# An antibody interface on a DUF86 domain

The target is a DUF86 domain-containing protein from Nitrobacteraceae, possibly a single domain of the full protein. Its binding site spans several helices and their connecting loops.

Target sequence: MPPSLGDRLTHIATAIQNIRGALAGRVLGDLQSDPVLLAAVERFLERISETSRHIPQDLKASEPTINWRRLADFGNWLRHGYHATDAGLL

The binder is an antibody Fv, with heavy and light variable domains.

Starting design: VH: QVQLKESGPGLVAPSQSLSITCTVSGFSMDLEIIHWVRQPPGKGLEWLGMMLFNGDTRYNSALKSRLSISKDNSKSQVFLKMNSLQTDDTAMYYCASTSLILSPDNVYWGQGTSVTVSS VL: DIVMTQSPSSLAMSVGQKVTMNCKSSQSLFSSDDGKDVLAWYQQKPGQSPKLLIYFASTRKSGVPDRFIGSGSGTDFTLTISSVEAEDLADYFCQQEFGFIWTFGGGTKVEIK

Predicted structure:
């Protein structure tokens, strides 16, 4: 059976909590100095961003603690690179 | 929760470089984005640039040639460097953090540090 | 680049009066991802750091008094203080955040007589 829209929202919320759990007890620099952890977090966020594009806004509204625009912006950041995202491009 | 504190030189001569440190304390569970903002005396807020949790940066296009944001992972510190200072760079300098993943109410500001550019 | 324009630049009111200030953006701030306009209002009291009052154009941050009312959509936004108090002496700034770029309006200085 294909996952429902509610299942996709739960998967995103769970994935965000898993990222926060992996970062628990860490300081700002720990992520930036661990390239394996950083790559994993970026990969998870890219997948979350892509999945979120297919969730209707009214279901996203049921998770108001998630910043949906920033997740979308970060997905775009990863696909286009930071040099292509000078202020005029985004 | 995240707390931020800026520290800087106070007084700097024209044509010199500015370096300000933002010390970030607390746990980094929310994929923080560090922003730099300045405020000249009696004037408004001017965004300078930001650093994502992965170290990537973006700058105010008008100031980009003079700005650099970097980090020291071992000390949870983010640095702002600005070259070729002039008197109109006199301002209060702030760092602020927000979350990539949480709603916009998750924003924290430092107390600011005053920088005067004078001969 | 998104340009943010605030008006008026300053105003003076007596305690209990209604304060209205406006913010206009050069582009729509509506986010189809959030279903909301992504606009913040900040209060900055003399000698203090900016403090978030309103996000998503009309949502008060927890602890912000209900006299602070954000409204508007698209490119035109309003911050209203329904009955101003002495402690509301501050500069007020609107802010947008698309593409991880912060753009502030020029600010509105509110003085209390």
């Amino acid at each position: 059976m294909p996952p429902s829209l509610g299942d996709r929202l739960t998967h995103i919320a769970t994935a965000i909590q898993n990222i926060r759990g992996a970062l628990a007890g860490r300081v700002l620099g720990d992520l930036q100095s661990d390239p394996v952890l950083l790559a994993a977090v970026e990969r998870f966020l890219e997948r979350i961003s892509e999945t979120s594009r297919h969730i209707p806004q009214d279901l996203k509204a049921s998770e108001p603690t998630i910043n949906w625009r920033r997740l979308a912006d970060f997905g775009n950041w990863l696909r286009h690179g930071y040099h292509a995202t000078d202020a005029g491009l985004l | 929760q995240v707390q931020l504190k800026e520290s800087g030189p106070g007084l700097v001569a024209p044509s010199q470089s500015l370096s300000i440190t933002c010390t970030v304390s607390g746990f980094s569970m929310d994929l923080e984005i560090i922003h730099w903002v300045r405020q000249p005396p009696g004037k408004g807020l001017e965004w300078l640039g930001m650093m994502l949790f992965n170290g990537d940066t973006r700058y105010n296009s008008a100031l980009k040639s003079r700005l650099s944001i970097s980090k020291d992972n071992s000390k949870s510190q983010v640095f702002l460097k600005m070259n070729s200072l002039q008197t109109d760079d006199t301002a209060m300098y702030y760092c602020a953090s927000t979350s990539l993943i949480l709603s916009p109410d998750n924003v924290y500001w430092g107390q600011g540090t005053s920088v005067t550019v004078s001969s | 680049d998104i340009v943010m324009t605030q008006s008026p630049s300053s105003l003076a009111m007596s305690v209990g009066q209604k304060v209205t200030m406006n913010c206009k953006s050069s582009q729509s701030l509506f986010s189809s991802d959030d279903g909301k306009d992504v606009l913040a209002w900040y209060q900055q009291k003399p000698g203090q750091s900016p403090k978030l009052l309103i996000y998503f154009a009309s949502t008060r941050k927890s602890g912000v008094p209900d006299r602070f009312i954000g409204s508007g959509s698209g490119t035109d936004f309003t911050l209203t203080i329904s009955s101003v108090e002495a402690e509301d002496l501050a500069d007020y700034f609107c802010q947008q955040e698309f593409g991880f770029i912060w753009t502030f309006g020029g600010g509105t200085k509110v003085e209390i007589k």

Numbering runs sequentially along each chain, rather than by an antibody convention. All structures and outcomes here are computed predictions, untested by experiment. Each trial makes one or more swaps in the template, the best design so far.

## The heavy loops and the light-chain edge

Trial 1 swaps heavy Ser28 to Asn and heavy Leu102 to Met. The original residues form backbone hydrogen bonds with target Arg26 and Asn67, respectively. Next to the template, the variant is predicted to bind about equally well and is not kept. Heavy Asn28 loses steady contact, while heavy Met102 retains its bond, which requires no particular side chain.

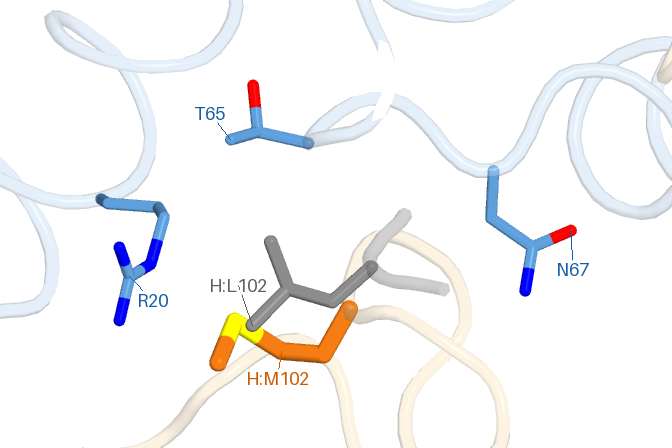
Heavy Leu102 to Met near target Arg20, Thr65 and Asn67, with the old side chain gray, the new one orange and target residues blue. Here and below, any dashes link polar atoms that lie close in one sampled model; some don't hold up in repeat predictions, and the text doesn't count them.

Trial 2 swaps heavy Gly26 to Phe, Met29 to Gln and Leu52 to Phe. Heavy Gly26 grazes target Val27, heavy Met29 grazes target Arg20 and Leu23, and heavy Leu52 rests against target Phe74 and Trp77. The predicted grip is tighter, and this variant becomes the template. Heavy Phe26 makes little contact, but heavy Gln29 now packs against Arg20 and Leu23. Heavy Phe52 keeps both aromatic partners, which a flat ring may fit better than leucine does. No swap can take sole credit.

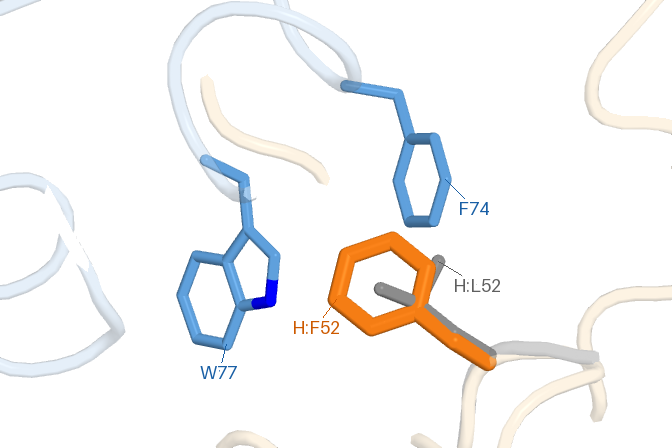
Heavy Leu52 to Phe beside target Phe74 and Trp77.

Trial 3 swaps heavy Asp56 to Ser and light Asp33 to Glu. The heavy aspartate hydrogen-bonds to target Trp77; the light one forms a salt bridge with target Lys60 and touches Trp68 and Arg69. Together the swaps impair predicted binding, so the template stays. The hydrogen bond and salt bridge both vanish, as does a bridge from light Asp34 to target Arg69. These polar links may depend on side-chain reach as well as charge.

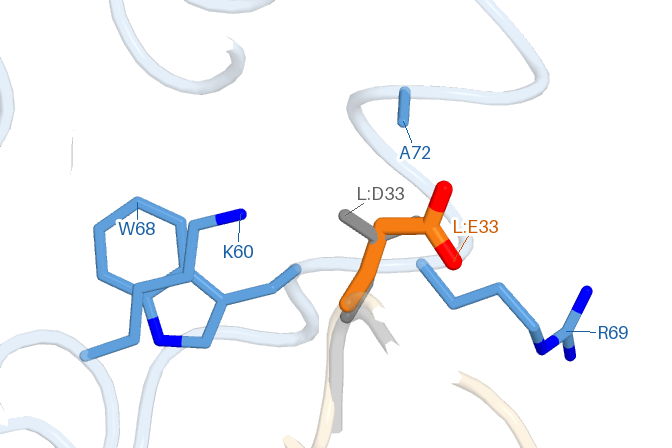
Light Asp33 to Glu with target Lys60, Trp68, Arg69 and Ala72.

## Around target Phe74 and Trp77

Trial 4 swaps heavy Phe52 to Pro, Gly55 to Arg and Thr57 to Val. Beside the phenylalanine's aromatic contacts, the glycine only brushes target Gln32 and the threonine target Trp77. In silico, this looks like a large downgrade. Heavy Pro52 reaches only target Phe74, and the other two gain nothing. Adding proline while removing glycine may also strain this loop, CDR-H2.

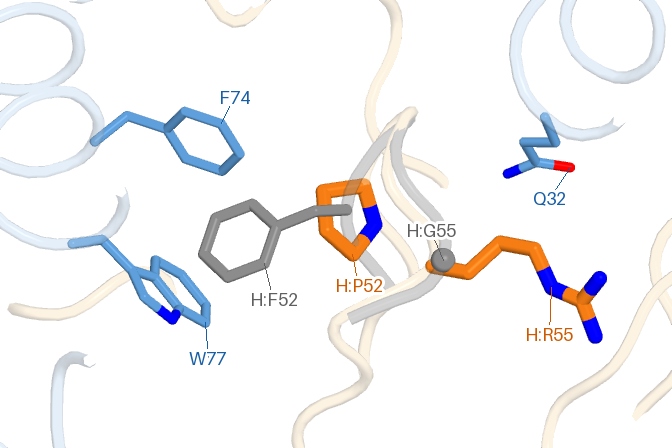
Heavy Phe52 to Pro and Gly55 to Arg near target Gln32, Phe74 and Trp77.

Trial 5 swaps heavy Phe52 to Ile, at the same aromatic pair, and heavy Tyr59 to Phe, where there is no steady contact. The variant is predicted to bind worse than the template. Isoleucine still touches target Phe74 and Trp77, but a branched side chain may cover them less well than a ring. Several light-chain contacts with target Arg69 also disappear.

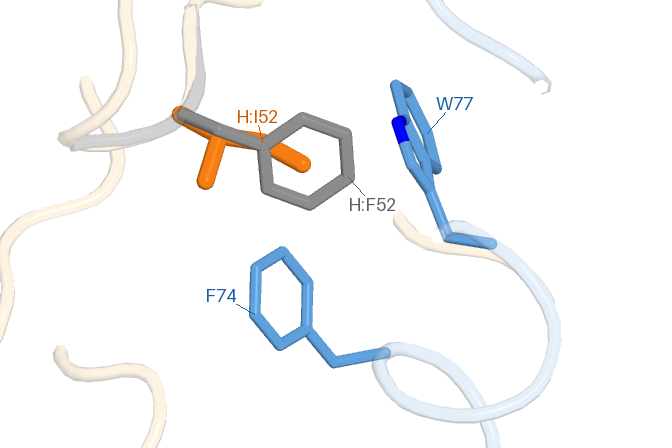
Heavy Phe52 to Ile beside target Phe74 and Trp77.

Trial 6 swaps heavy Arg58 to Met, replacing a residue that lies against target Trp77. The modelled grip is essentially unchanged, and the template stands. Methionine keeps that contact and adds target Thr85, suggesting that the positive charge is dispensable.

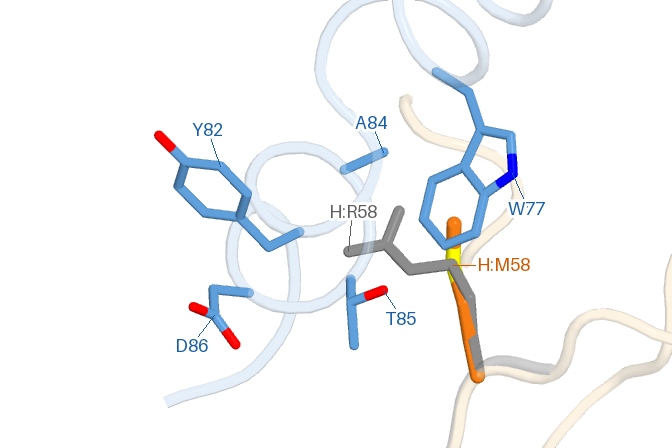
Heavy Arg58 to Met with target Trp77, Tyr82, Ala84, Thr85 and Asp86.

Trial 7 swaps heavy Asp105 to Gly, at a CDR-H3 position without steady target contact. The swap scarcely moves predicted binding and is not retained. Glycine makes no lasting contact either, consistent with a position outside the interface.

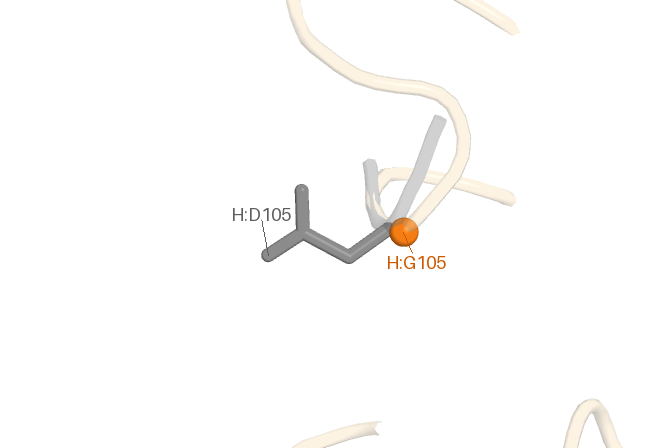
Heavy Asp105 to Gly, with no target residue near enough to draw.

Trial 8 swaps heavy Gln29 to Ile and heavy Arg58 to Gly. The glutamine packs against target Arg20 and Leu23, the arginine against target Trp77. By computation, the pair is a downgrade. Isoleucine trades Arg20 for target Arg26, and glycine has no side chain to lay on Trp77. Either loss could be responsible.

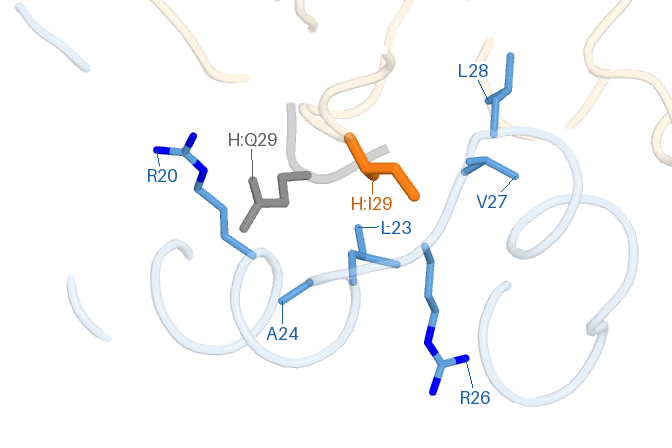
Heavy Gln29 to Ile among target Arg20, Leu23, Ala24, Arg26, Val27 and Leu28.

## CDR-H3 and its neighboring loops

Trial 9 swaps heavy Gly55 to Gln, heavy Leu100 to Asp and light Asp33 to Leu. The glycine skims target Gln32, the leucine nestles against target Leu45, Arg70 and Phe74, and the aspartate pairs with target Lys60. Compared with the template, predicted binding is far worse, and no reliable bound arrangement emerges. Placing a charge on a largely hydrophobic patch while removing a salt bridge is a plausible cause.

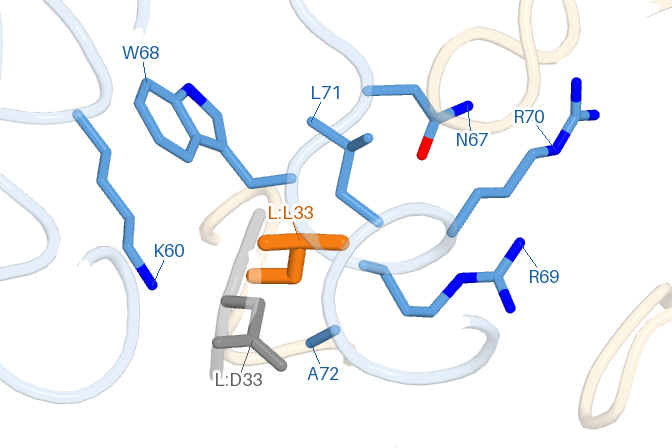
Light Asp33 to Leu, overlaid on the template's pose, near target Lys60 and the stretch from Asn67 to Ala72.

Trial 10 swaps heavy Leu102 to Gly and light Gly99 to Arg. The leucine's backbone bonds to target Asn67, while the glycine just reaches target Arg69 and Asp73. The computed grip is tighter, making this the new template. Light Arg99 forms a backbone hydrogen bond to Asp73, though no salt bridge appears. Heavy Gly102 makes only faint contact, but neighboring heavy Ile101 gains target Ile19 amid rearranged hydrogen bonds. Glycine may let the loop settle differently, although the two effects cannot be separated.

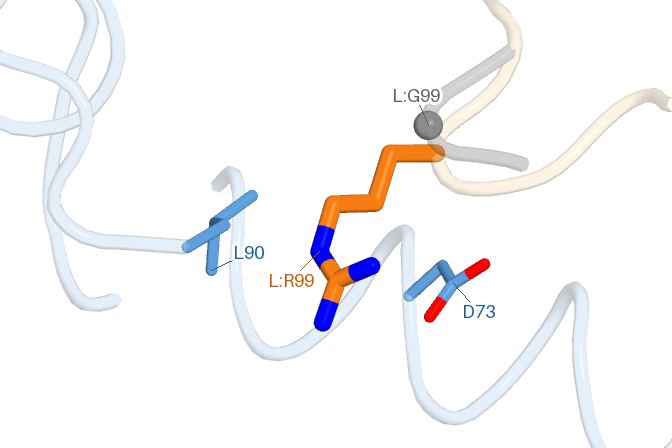
Light Gly99 to Arg near target Asp73 and Leu90.

Trial 11 swaps heavy Phe26 to Gly, removing a ring that has no steady target contact. The swap improves predicted binding and is carried forward. Glycine itself barely meets target Arg26 and Val27, but heavy Ser28 gains contact with target Leu28, and heavy Leu100 with target Leu71. The ring may have hindered the seating of CDR-H1. A swap inherited from a successful group need not be helpful itself.

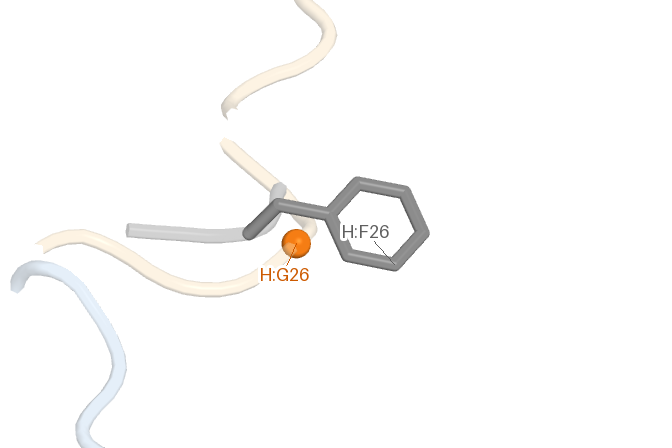
Heavy Phe26 to Gly, with no target residue in drawing range.

## The flanks of the interface

Trial 12 swaps heavy Gln29 to Val, heavy Arg58 to Gly and light Asp33 to Glu. The glutamine touches target Arg20, Leu23 and Ala24, the arginine target Trp77, and the aspartate target Lys60, Trp68 and Arg69. In silico, the combination is a major downgrade. Valine retains only Leu23, and glycine loses Trp77. Glutamate preserves the Lys60 salt bridge this time, so suspicion falls mainly on the lost heavy-chain packing.

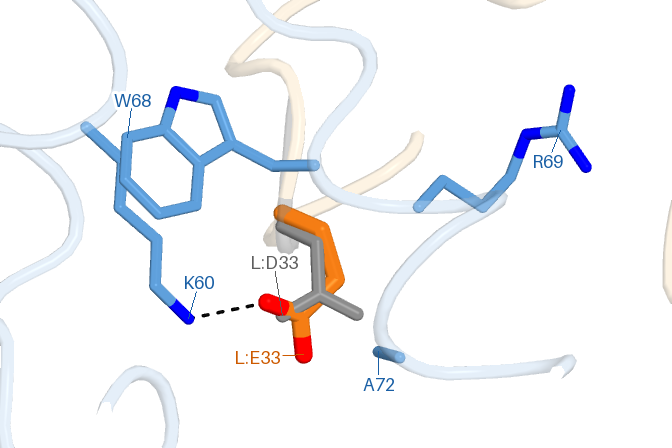
Light Asp33 to Glu beside target Lys60, Trp68, Arg69 and Ala72.

Trial 13 swaps heavy Phe27 to Gln and light Ser31 to Tyr, which contact target Gly25 and Arg69, respectively. The variant is predicted to bind about as well as the template, which remains. Both contacts survive. Light Tyr31 gains a hydrogen bond to target Asp73 as light Arg99 loses its own, perhaps an even exchange.

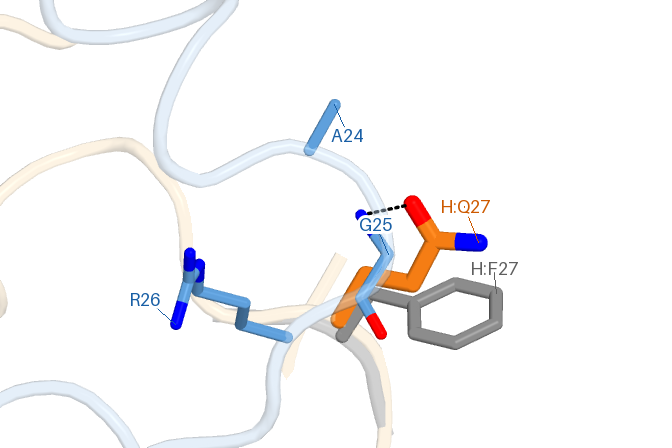
Heavy Phe27 to Gln with target Ala24, Gly25 and Arg26.

Trial 14 swaps heavy Gln29 to Leu and heavy Phe52 to Leu. The glutamine lies against target Arg20, Leu23 and Ala24, and the phenylalanine against target Phe74 and Trp77. The predicted grip is much looser. Heavy Leu52 keeps both partners, but heavy Leu29 has no steady contact, and its neighbors lose their hold on target Gly25, Arg26 and Leu28. Glutamine's long, polar-tipped side chain may help position the whole loop.

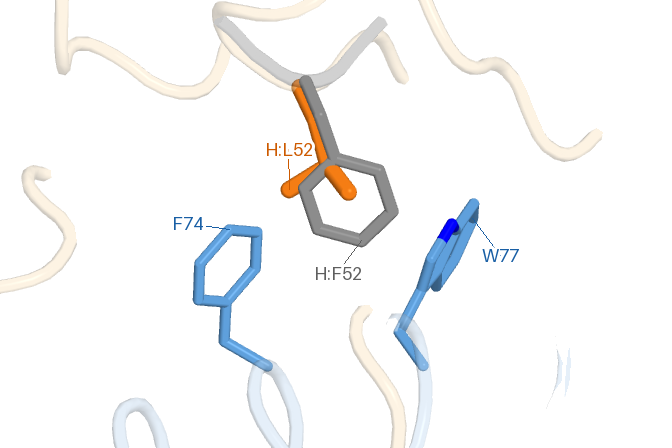
Heavy Phe52 to Leu beside target Phe74 and Trp77.

Trial 15 swaps heavy Arg58 to Asp, reversing the charge next to target Trp77. This leaves predicted binding about where it was, and the template is kept. Aspartate still packs against the ring, so contact seems to matter more here than charge.

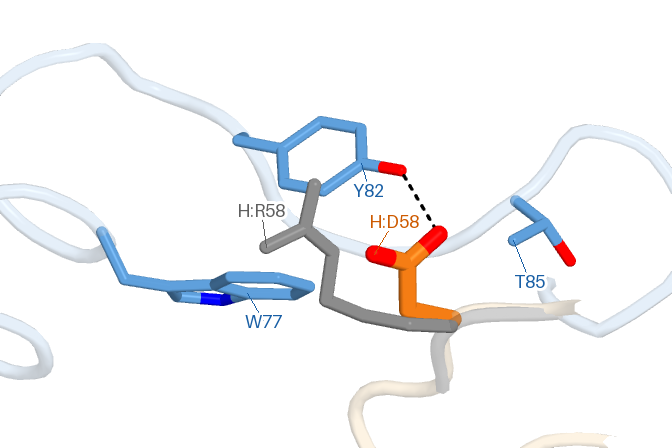
Heavy Arg58 to Asp near target Trp77, Tyr82 and Thr85.

Trial 16 swaps heavy Asp56 to Pro and light Glu97 to Val. The aspartate hydrogen-bonds to target Trp77, and the glutamate forms salt bridges with target Arg69 and Arg70. By computation, this is a severe downgrade, with no dependable placement on the target. Neither new side chain can supply those polar interactions, and proline may also distort CDR-H2.

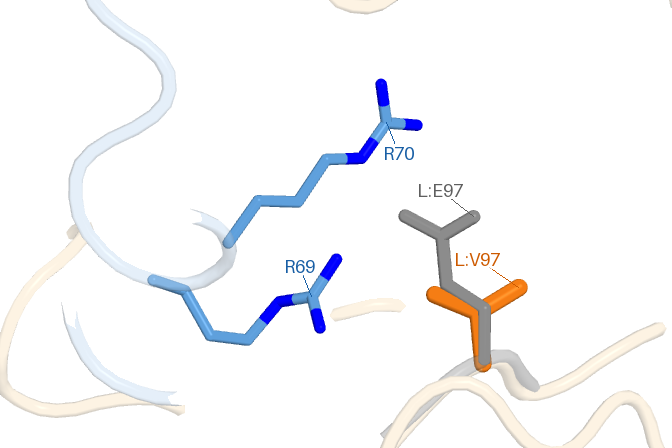
Light Glu97 to Val, overlaid on the template's pose, with target Arg69 and Arg70.

Trial 17 swaps heavy Phe52 to Ile, heavy Gly102 to Arg and light Ser31 to Gly. The originals contact target Phe74 and Trp77, Asn67, and Arg69, respectively. Next to the template, the variant is predicted to bind far worse. Heavy Ile52 keeps its partners and heavy Arg102 its backbone bond, but the arginine sits near target Arg20, where like charges probably repel. Light Gly31 and heavy Ser28 also lose their contacts.

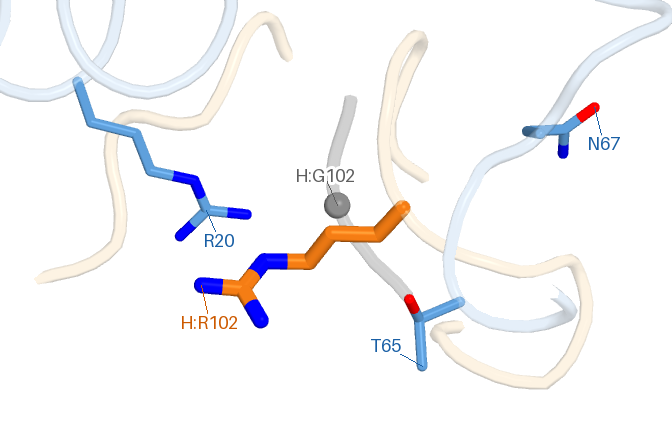
Heavy Gly102 to Arg near target Arg20, Thr65 and Asn67.

## What the target asks of a binder

The best design comes from trial 11 and is predicted to bind far better than the start. It retains four swaps: heavy Met29 to Gln, Leu52 to Phe and Leu102 to Gly, and light Gly99 to Arg.

Final design: VH: QVQLKESGPGLVAPSQSLSITCTVSGFSQDLEIIHWVRQPPGKGLEWLGMMFFNGDTRYNSALKSRLSISKDNSKSQVFLKMNSLQTDDTAMYYCASTSLIGSPDNVYWGQGTSVTVSS VL: DIVMTQSPSSLAMSVGQKVTMNCKSSQSLFSSDDGKDVLAWYQQKPGQSPKLLIYFASTRKSGVPDRFIGSGSGTDFTLTISSVEAEDLADYFCQQEFRFIWTFGGGTKVEIK

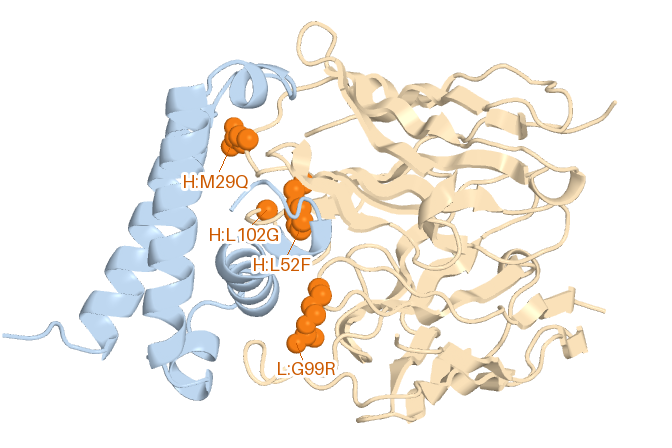
The final complex, with the target pale blue, the binder pale orange and side chains that differ from the start as orange spheres.

The predictions favor a hydrophobic center. Heavy Leu31, Phe53 and Leu100 converge on target Leu45, heavy Ile101 covers target Ile16 and Ile19, and an aromatic ring at heavy 52 meets target Phe74 and Trp77. Of these positions, only heavy 52 and 100 are varied, always alongside others.

Around that center, the predictions favor acidic side chains: heavy Asp30 for target Arg20, heavy Asp56 for target Trp77, light Asp33 for target Lys60, and light Asp34 and Glu97 for the target's Arg69 and Arg70 patch. They also favor glutamine at heavy 29 and glycine at heavy 26, with heavy Gly102 and light Arg99 supported as a pair. Heavy 58 tolerates varied side chains that reach target Trp77.

Bulk at heavy 26 is disfavored on its own. The grouped swaps also caution against aliphatic replacements at heavy 29 or 52, proline in CDR-H2, glycine at heavy 58, charge at heavy 100, a positive charge beside target Arg20, and removal of the acids facing the target's basic residues.